# Fitting a nanobody to the loops of a TRM112-like protein

A protein surface made largely of loops poses a mixed chemical problem. Its acidic side chains and exposed backbone need polar partners to replace water, while the methionine, proline and valine between them offer only small patches for nonpolar packing. A nanobody faced such a site on the multifunctional methyltransferase subunit TRM112-like protein from Oomycota. The structures and binding effects described here, however plausible, were predicted and not measured.

Target sequence: MRLLTHNMLVCNVKACADTAGRDVGVRPLNFPLRIVPEEMDGVVVLETQFSKSFMLHIMNSIDYQALAFTTKELNHPEVPVLPEQIPTDLSEQDELLRTIHRVIFDTNIVEGELVCNNCGRSYPVTNAVPNMLLEEDEL

Starting nanobody: EVQLVESGGGLVQPGGSLTLSCAASGFTFITDSMAWYRQAPGKKRELVAYINVGGRPQYMKSVKGRFTISRDNAKNSVYLQMNSLRAEDTAVYYCAATHRERNLRYWGQGTLVTVSS

Predicted starting complex, target first:
């Protein structure tokens, strides 16, 4: 799973989602999911082709603050740290865009689990595929 | 200028043990991540183990249980205890240090480890 995909995942356990909070300007408690790699090999960095125009587009779709928190928490030597704040206009920020690209497109979680910080629900990641399926009593 | 110097490489028999050391100099900051990489002939350099400031050691699957990484944060030094060595552990071993806020990585020149009968 790319970190781009991780940035879109929330805990959907009904009891959790009902208590996660929706206050304006406050990140919900069920997002982002905490990444717990199985081993060092559970995180794989694979270079992909950089496209500035695509990066400028995708920046509108990501939660940058959650991404920056995720990279700091992951604390992996192959994954760069993102600045807490970025310029509003990224059109002249080629090195920053390349850094974000390395984080969201090149960084893959292949083995481990995603853990909700609100309810503690664990979602396994196997062969780079997160299992987000819920049990009947979690719906 | 920042320098990392590896030592402790050499020739060892299969099943043997070896301790690698990495001496750091010229650093004006405590590094966030200290790591050992290795490169076997004809292969890409691979991450073997790393340890962050205040973090747990992390290992590649093939060395976990055999290798132990440790660090001295005050000296920006890192060590690799290698036990139960195998022929496939033969490589040039590189020390690396990362300043994550600046996205800068520093490399040593490498020390050769040969595991052979």
């Amino acid at each position: 799973m790319r970190l781009l995909t991780h940035n879109m995942l929330v805990c959907n356990v009904k009891a959790c989602a009902d208590t996660a909070g929706r206050d304006v300007g406050v990140r919900p408690l069920n997002f982002p999911l905490r990444i717990v790699p199985e081993e060092m090999d559970g995180v794989v960095v694979l270079e992909t082709q950089f496209s500035k125009s695509f990066m400028l587009h995708i920046m509108n779709s990501i939660d940058y603050q959650a991404l920056a928190f995720t990279t700091k928490e992951l604390n992996h030597p192959e994954v760069p740290v993102l600045p807490e704040q970025i310029p509003t206009d990224l059109s002249e920020q080629d090195e920053l865009l390349r850094t974000i690209h390395r984080v969201i497109f090149d960084t893959n979680i292949v083995e481990g689990e995603l853990v909700c910080n609100n309810c503690g629900r664990s979602y396994p990641v196997t062969n780079a595929v997160p299992n987000m399926l819920l049990e009947e009593d979690e719906l | 200028e920042v320098q990392l110097v590896e030592s402790g490489g050499g020739l060892v028999q299969p099943g043997g043990s070896l301790t690698l050391s990495c001496a750091a100099s010229g650093f004006t900051f405590i590094t966030d991540s200290m790591a050992w990489y290795r490169q076997a002939p004809g292969k890409k350099r691979e991450l073997v183990a790393y340890i962050n400031v205040g973090g747990r050691p992390q290992y590649m699957k093939s060395v976990k249980g055999r290798f132990t990484i440790s660090r001295d944060n005050a000296k920006n030094s890192v060590y690799l205890q290698m036990n139960s060595l195998r022929a496939e552990d033969t490589a040039v071993y590189y020390c690396a240090a990362t300043h994550r806020e600046r996205n800068l990585r520093y490399w040593g020149q490498g020390t050769l480890v040969t595991v052979s009968s």

Residues are numbered sequentially along each chain, without an antibody numbering scheme. Each round edited the template, meaning the best design so far, and was judged against it.

## CDR2 and the target's Met40

Given Y50L in round 1, the model expected greatly diminished binding. The binder's Tyr50 had rested against target Met40, His76 and Pro77. Leucine is hydrophobic but lacks that flat ring, and the variant could not be placed reliably on the target.

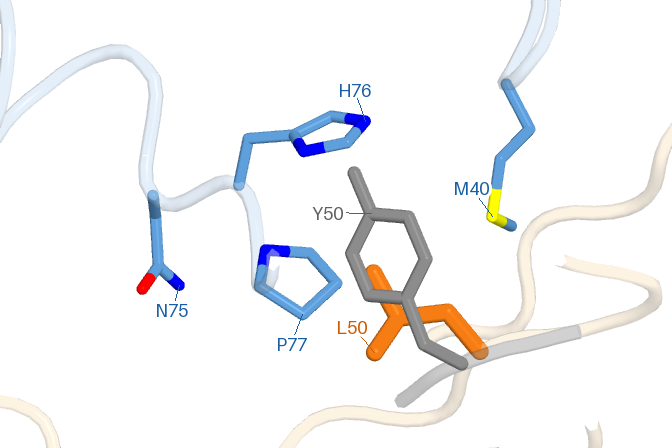
Y50L beside target Met40, Asn75, His76 and Pro77, with the old side chain gray, the new one orange and target residues blue. Here and below, any dashes link polar atoms that lie close in one sampled model; the text follows the consensus of the predictions, so the two can differ.

Predicted binding under Y50A/E101Y in round 2 was greatly improved, and this became the template. Ala50 still touched target Met40 and Pro77. The binder's Gln58 and Met60 now met Met40, and Gln58 hydrogen-bonded to the backbone of target Asn75. Tyr101, in CDR3, found no steady partner, although removing a glutamate near an acidic surface may have helped.

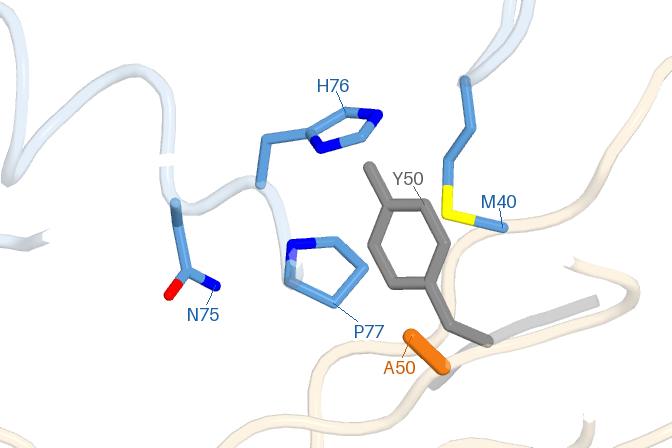
Y50A beside target Met40, Asn75, His76 and Pro77.

With T31D/A50Y in round 3, the binder was expected to bind far less tightly. Thr31 in CDR1 had made no lasting contact, whereas Ala50 had lain against target Met40 and Pro77. No dependable structure emerged to show whether added charge, added bulk or both were responsible.

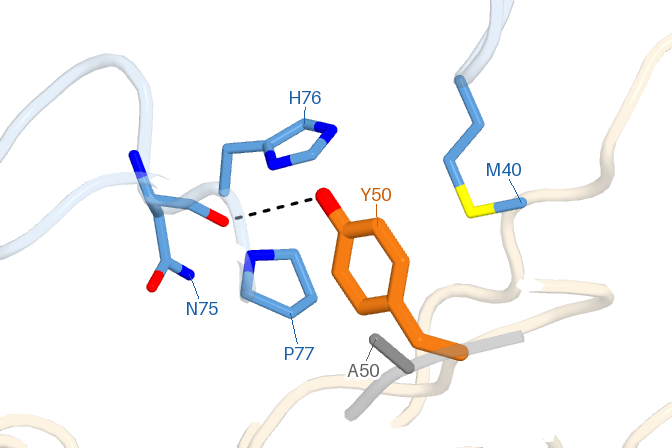
A50Y near target Met40, Asn75, His76 and Pro77.

Given Y59I in round 4, the model expected much weaker binding and offered no trustworthy placement. The binder's Tyr59 had shared a backbone-to-backbone hydrogen bond with target Met40. Isoleucine could in principle make the same bond, so this contact did not explain the loss.

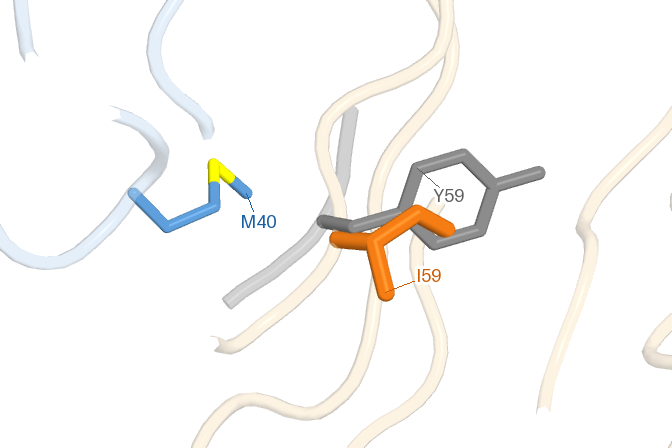
Y59I beside target Met40.

## Around the target's Pro77 and Arg102

Modelled binding under T98V in round 5 was improved, and the edit was carried forward. Thr98 in CDR3 had only grazed target Pro77, but Val98 packed against it. Exchanging a hydroxyl for a methyl probably suited the nonpolar ring. The binder's Arg100 also gained a backbone-to-backbone hydrogen bond with target Val81.

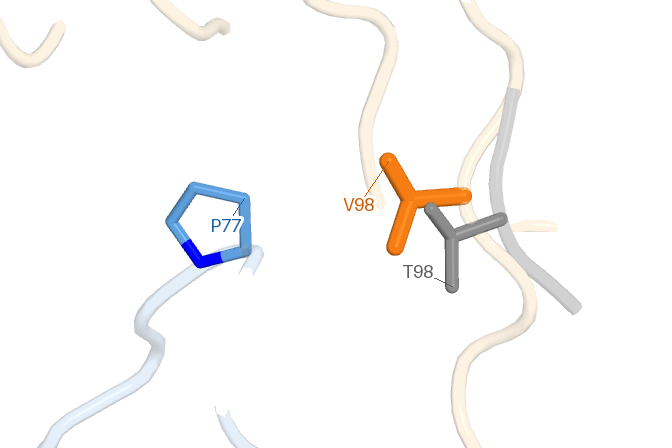
T98V beside target Pro77.

With A50Y alone in round 6, the binder was expected to bind less tightly. Ala50 had by now touched only target Pro77, and tyrosine added Met40, Asn75 and His76. However, the binder's Asn103 lost its hold on target Arg102, suggesting that the ring was accommodated at a cost elsewhere.

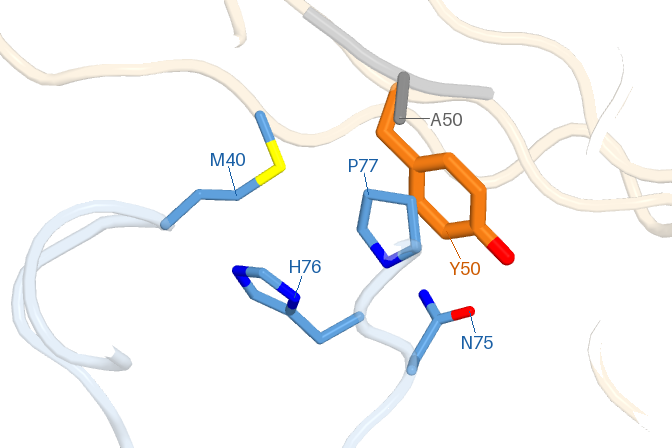
A50Y among target Met40, Asn75, His76 and Pro77.

Given N103W in round 7, the model expected sharply diminished binding. Asn103 had both touched and hydrogen-bonded to target Arg102. Tryptophan lay against target Pro80 and Arg102 but lost the bond. Extra surface apparently could not replace a small amide able to accept a hydrogen bond from arginine.

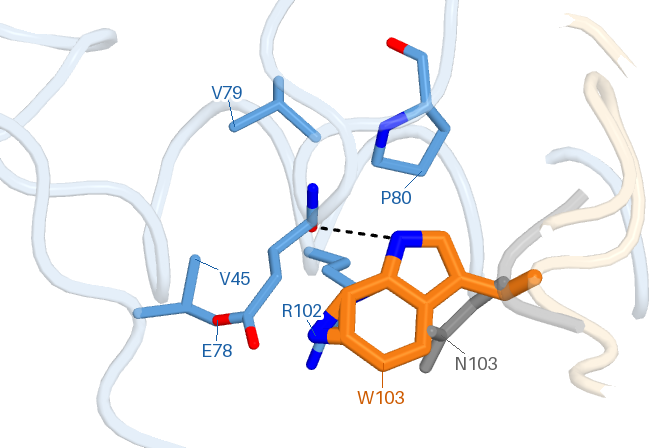
N103W with target Glu78, Val79, Pro80 and Arg102.

Predicted binding under A50Y/Q58K in round 8 was severely impaired, with no reliable pose. Gln58 had covered target Met40 and bonded to the Asn75 backbone. Since A50Y alone had cost less, trading that neutral amide for a charged lysine probably added to the damage.

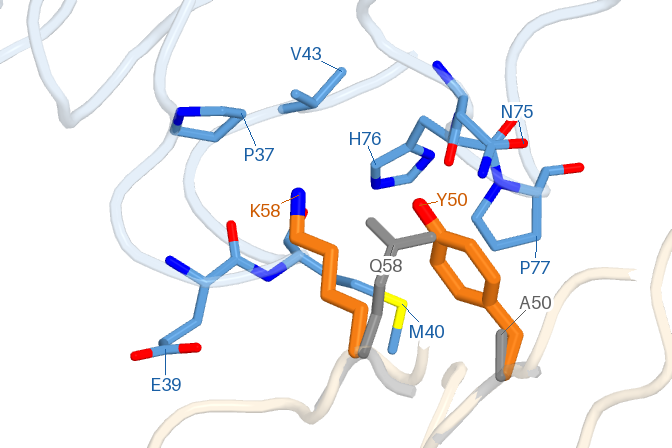
A50Y/Q58K laid onto the earlier design's pose, near target Glu39, Met40, Asn75 and Pro77.

## CDR3 and its partners across the interface

With Y59Q/Y101I in round 9, the binder was expected to bind less tightly. Gln59 kept the backbone bond to target Met40 and added a hydrogen bond to Glu39, while Ile101 touched target Val81 as tyrosine had. Those contacts may have been outweighed as the binder's Asn103 left target Arg102 and its Arg105 lost a salt bridge to target Glu78.

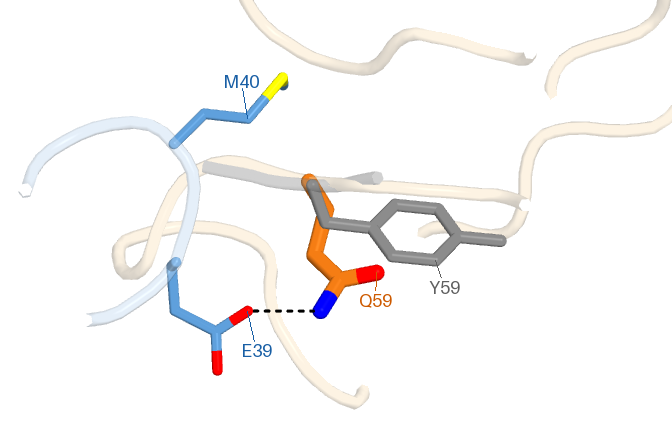
Y59Q beside target Glu39 and Met40.

Given Y101R in round 10, the model expected diminished binding. Tyr101 had packed against target Val81, which the flexible, charged arginine scarcely reached. The binder's Arg56 and Arg100 gained contact with target Asn75, but its Asn103 again parted from target Arg102.

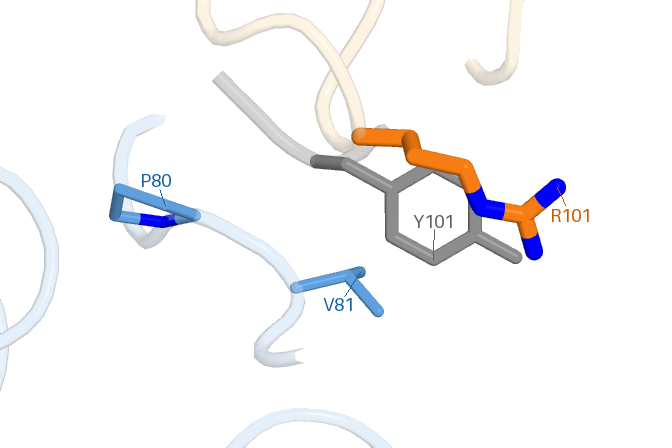
Y101R beside target Pro80 and Val81.

Computed binding under A50V/R105K in round 11 was greatly impaired. Val50 reached target Met40 as well as Pro77, and Lys105 kept arginine's bond to the Pro77 backbone and its salt bridge with Glu78. The losses lay elsewhere, in the hydrogen bonds from binder Gln58 and Asn103, and neither edit could be blamed separately.

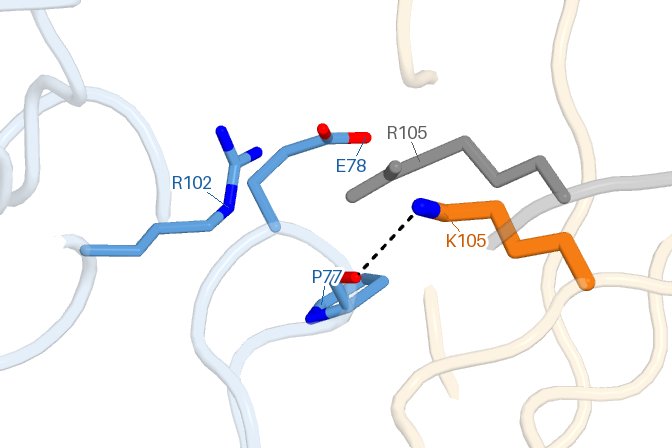
R105K with target Pro77, Glu78 and Arg102.

With Y101V in round 12, the binder was expected to bind less tightly. Valine preserved the contact with target Val81, but binder Met60 left target Met40 and binder Asn103 left target Arg102. Simply touching Val81 seemed insufficient to replace tyrosine.

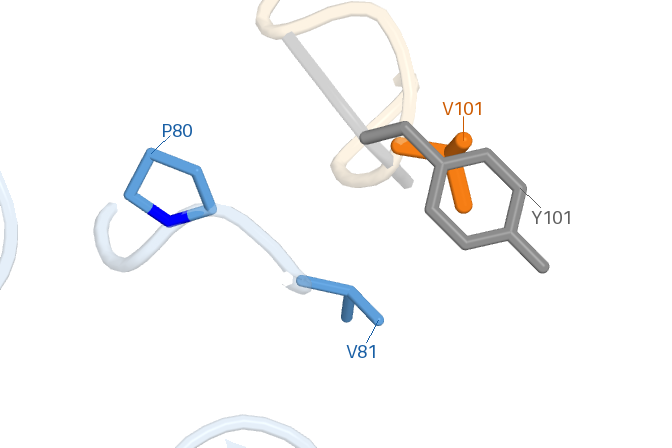
Y101V beside target Pro80 and Val81.

## The CDR loops along the target's Asn75 to Val81

Given D32I/N52R in round 13, the model expected greatly diminished binding. Both original residues had only brushed target Asn75. Arg52 now lay against it and bonded to its backbone, while Ile32 had no stable partner. Against that local gain, binder Met60 lost target Met40, and binder Arg105 lost its salt bridge.

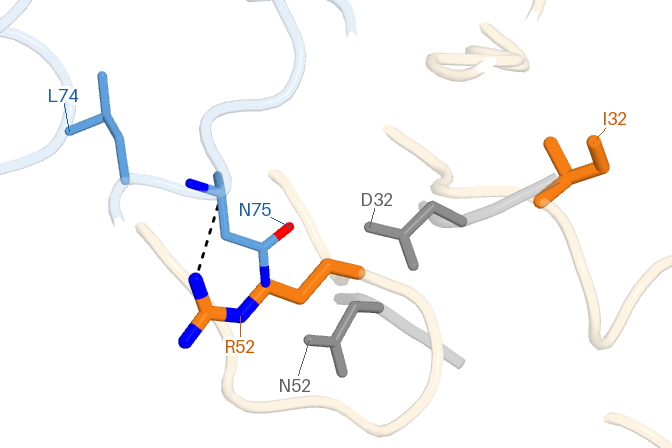
D32I/N52R near target Leu74 and Asn75.

Predicted binding under D32S in round 14 was severely impaired. Serine gave up only a marginal contact with target Asn75, yet the binder's Met60 and Asn103 lost their partners. Asp32 may have helped shape the binder's own loops, since its direct contact could not explain so large an effect.

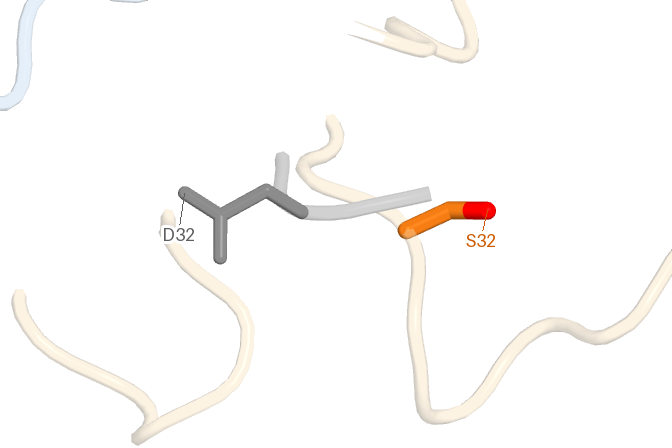
D32S with the old binder laid onto the new pose and no target residue close enough to draw.

With Y101L in round 15, the binder was expected to bind less tightly. Leucine still met target Val81, but the binder lost its Asn103 hydrogen bond and Arg105 salt bridge. Like isoleucine, arginine and valine, it may have supported the arrangement of CDR3 less well than tyrosine.

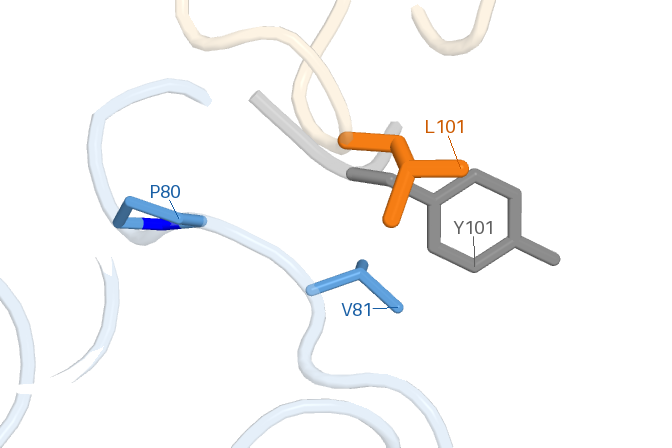
Y101L beside target Pro80 and Val81.

Given Q58I/N103W in round 16, the model expected far weaker binding and could not settle on a pose. The edits removed the amides that had bonded to the target's Asn75 backbone and Arg102. N103W had been very costly alone, so the share due to Q58I remained unclear.

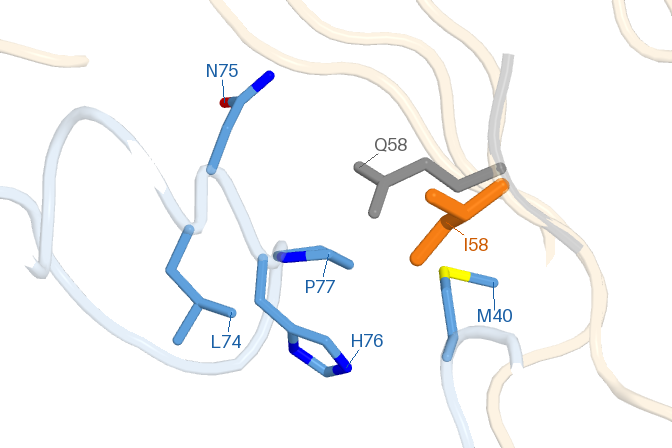
Q58I laid onto the earlier design's pose, near target Met40, Asn75, His76 and Pro77.

Predicted binding under S33G/A50Y in round 17 was improved, and both edits were kept. Gly33 gave up serine's faint contact with target Asn75, while Tyr50 spanned Met40, Asn75 and Pro77. Binder Asn52 gained a hydrogen bond to Asn75 as Gln58 lost its own, and Tyr101 left target Val81. The Asn103 bond survived. Because A50Y alone had weakened the same template in the model, glycine made the difference, perhaps by providing room or flexibility for the ring.

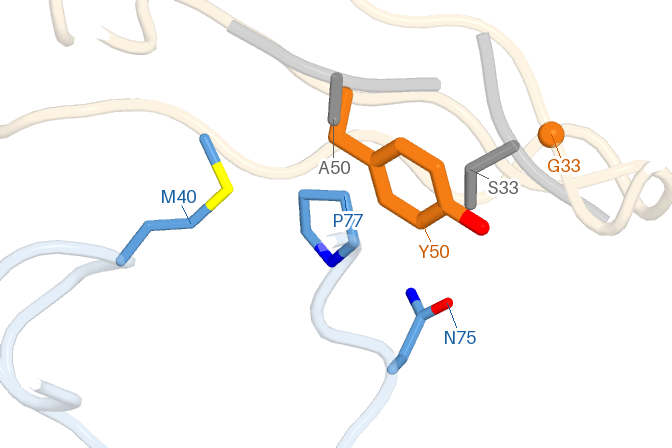
S33G/A50Y with target Met40, Asn75 and Pro77.

## The whole interface

Round 17 gave the best design of the series, with a confidently modelled interface and far better predicted binding than the start. It differed from the start by S33G/T98V/E101Y.

Final nanobody: EVQLVESGGGLVQPGGSLTLSCAASGFTFITDGMAWYRQAPGKKRELVAYINVGGRPQYMKSVKGRFTISRDNAKNSVYLQMNSLRAEDTAVYYCAAVHRYRNLRYWGQGTLVTVSS

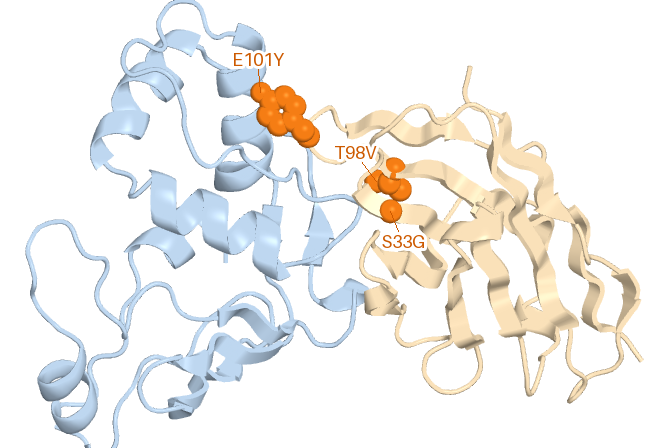
The final complex, with the target pale blue, the binder pale orange and side chains that differ from the start as orange spheres.

The predictions favored nonpolar cover for target Met40 and Pro77. Binder Leu47 and Tyr50 touched both, Gln58 and Met60 lay against Met40, and Val98 met Pro77. Position 50 depended on its surroundings: alanine was preferred with Ser33, but tyrosine paired with Gly33 did best.

Around this center, the favored design matched polar groups. Binder Lys61, Lys64 and Arg102 formed salt bridges with target Glu38, Glu39 and Glu95, respectively. Binder Tyr37 hydrogen-bonded to target Glu78, while binder Tyr59, Arg100 and Arg105 engaged exposed target backbone. The predictions also favored a small amide at binder position 103, facing target Arg102, and tyrosine at 101, which finally rested on target Pro83, Glu95, Leu96 and Thr99.

They argued against replacing the binder's Asp32 or Tyr59, and against leucine at 50, tryptophan at 103, and aliphatic residues or arginine at 101. Edits at 52, 58 and 105 fared poorly too, though only pairs were tried. Above all, they disfavored local gains that came with broken contacts elsewhere, most often the hydrogen bond from binder Asn103 to target Arg102.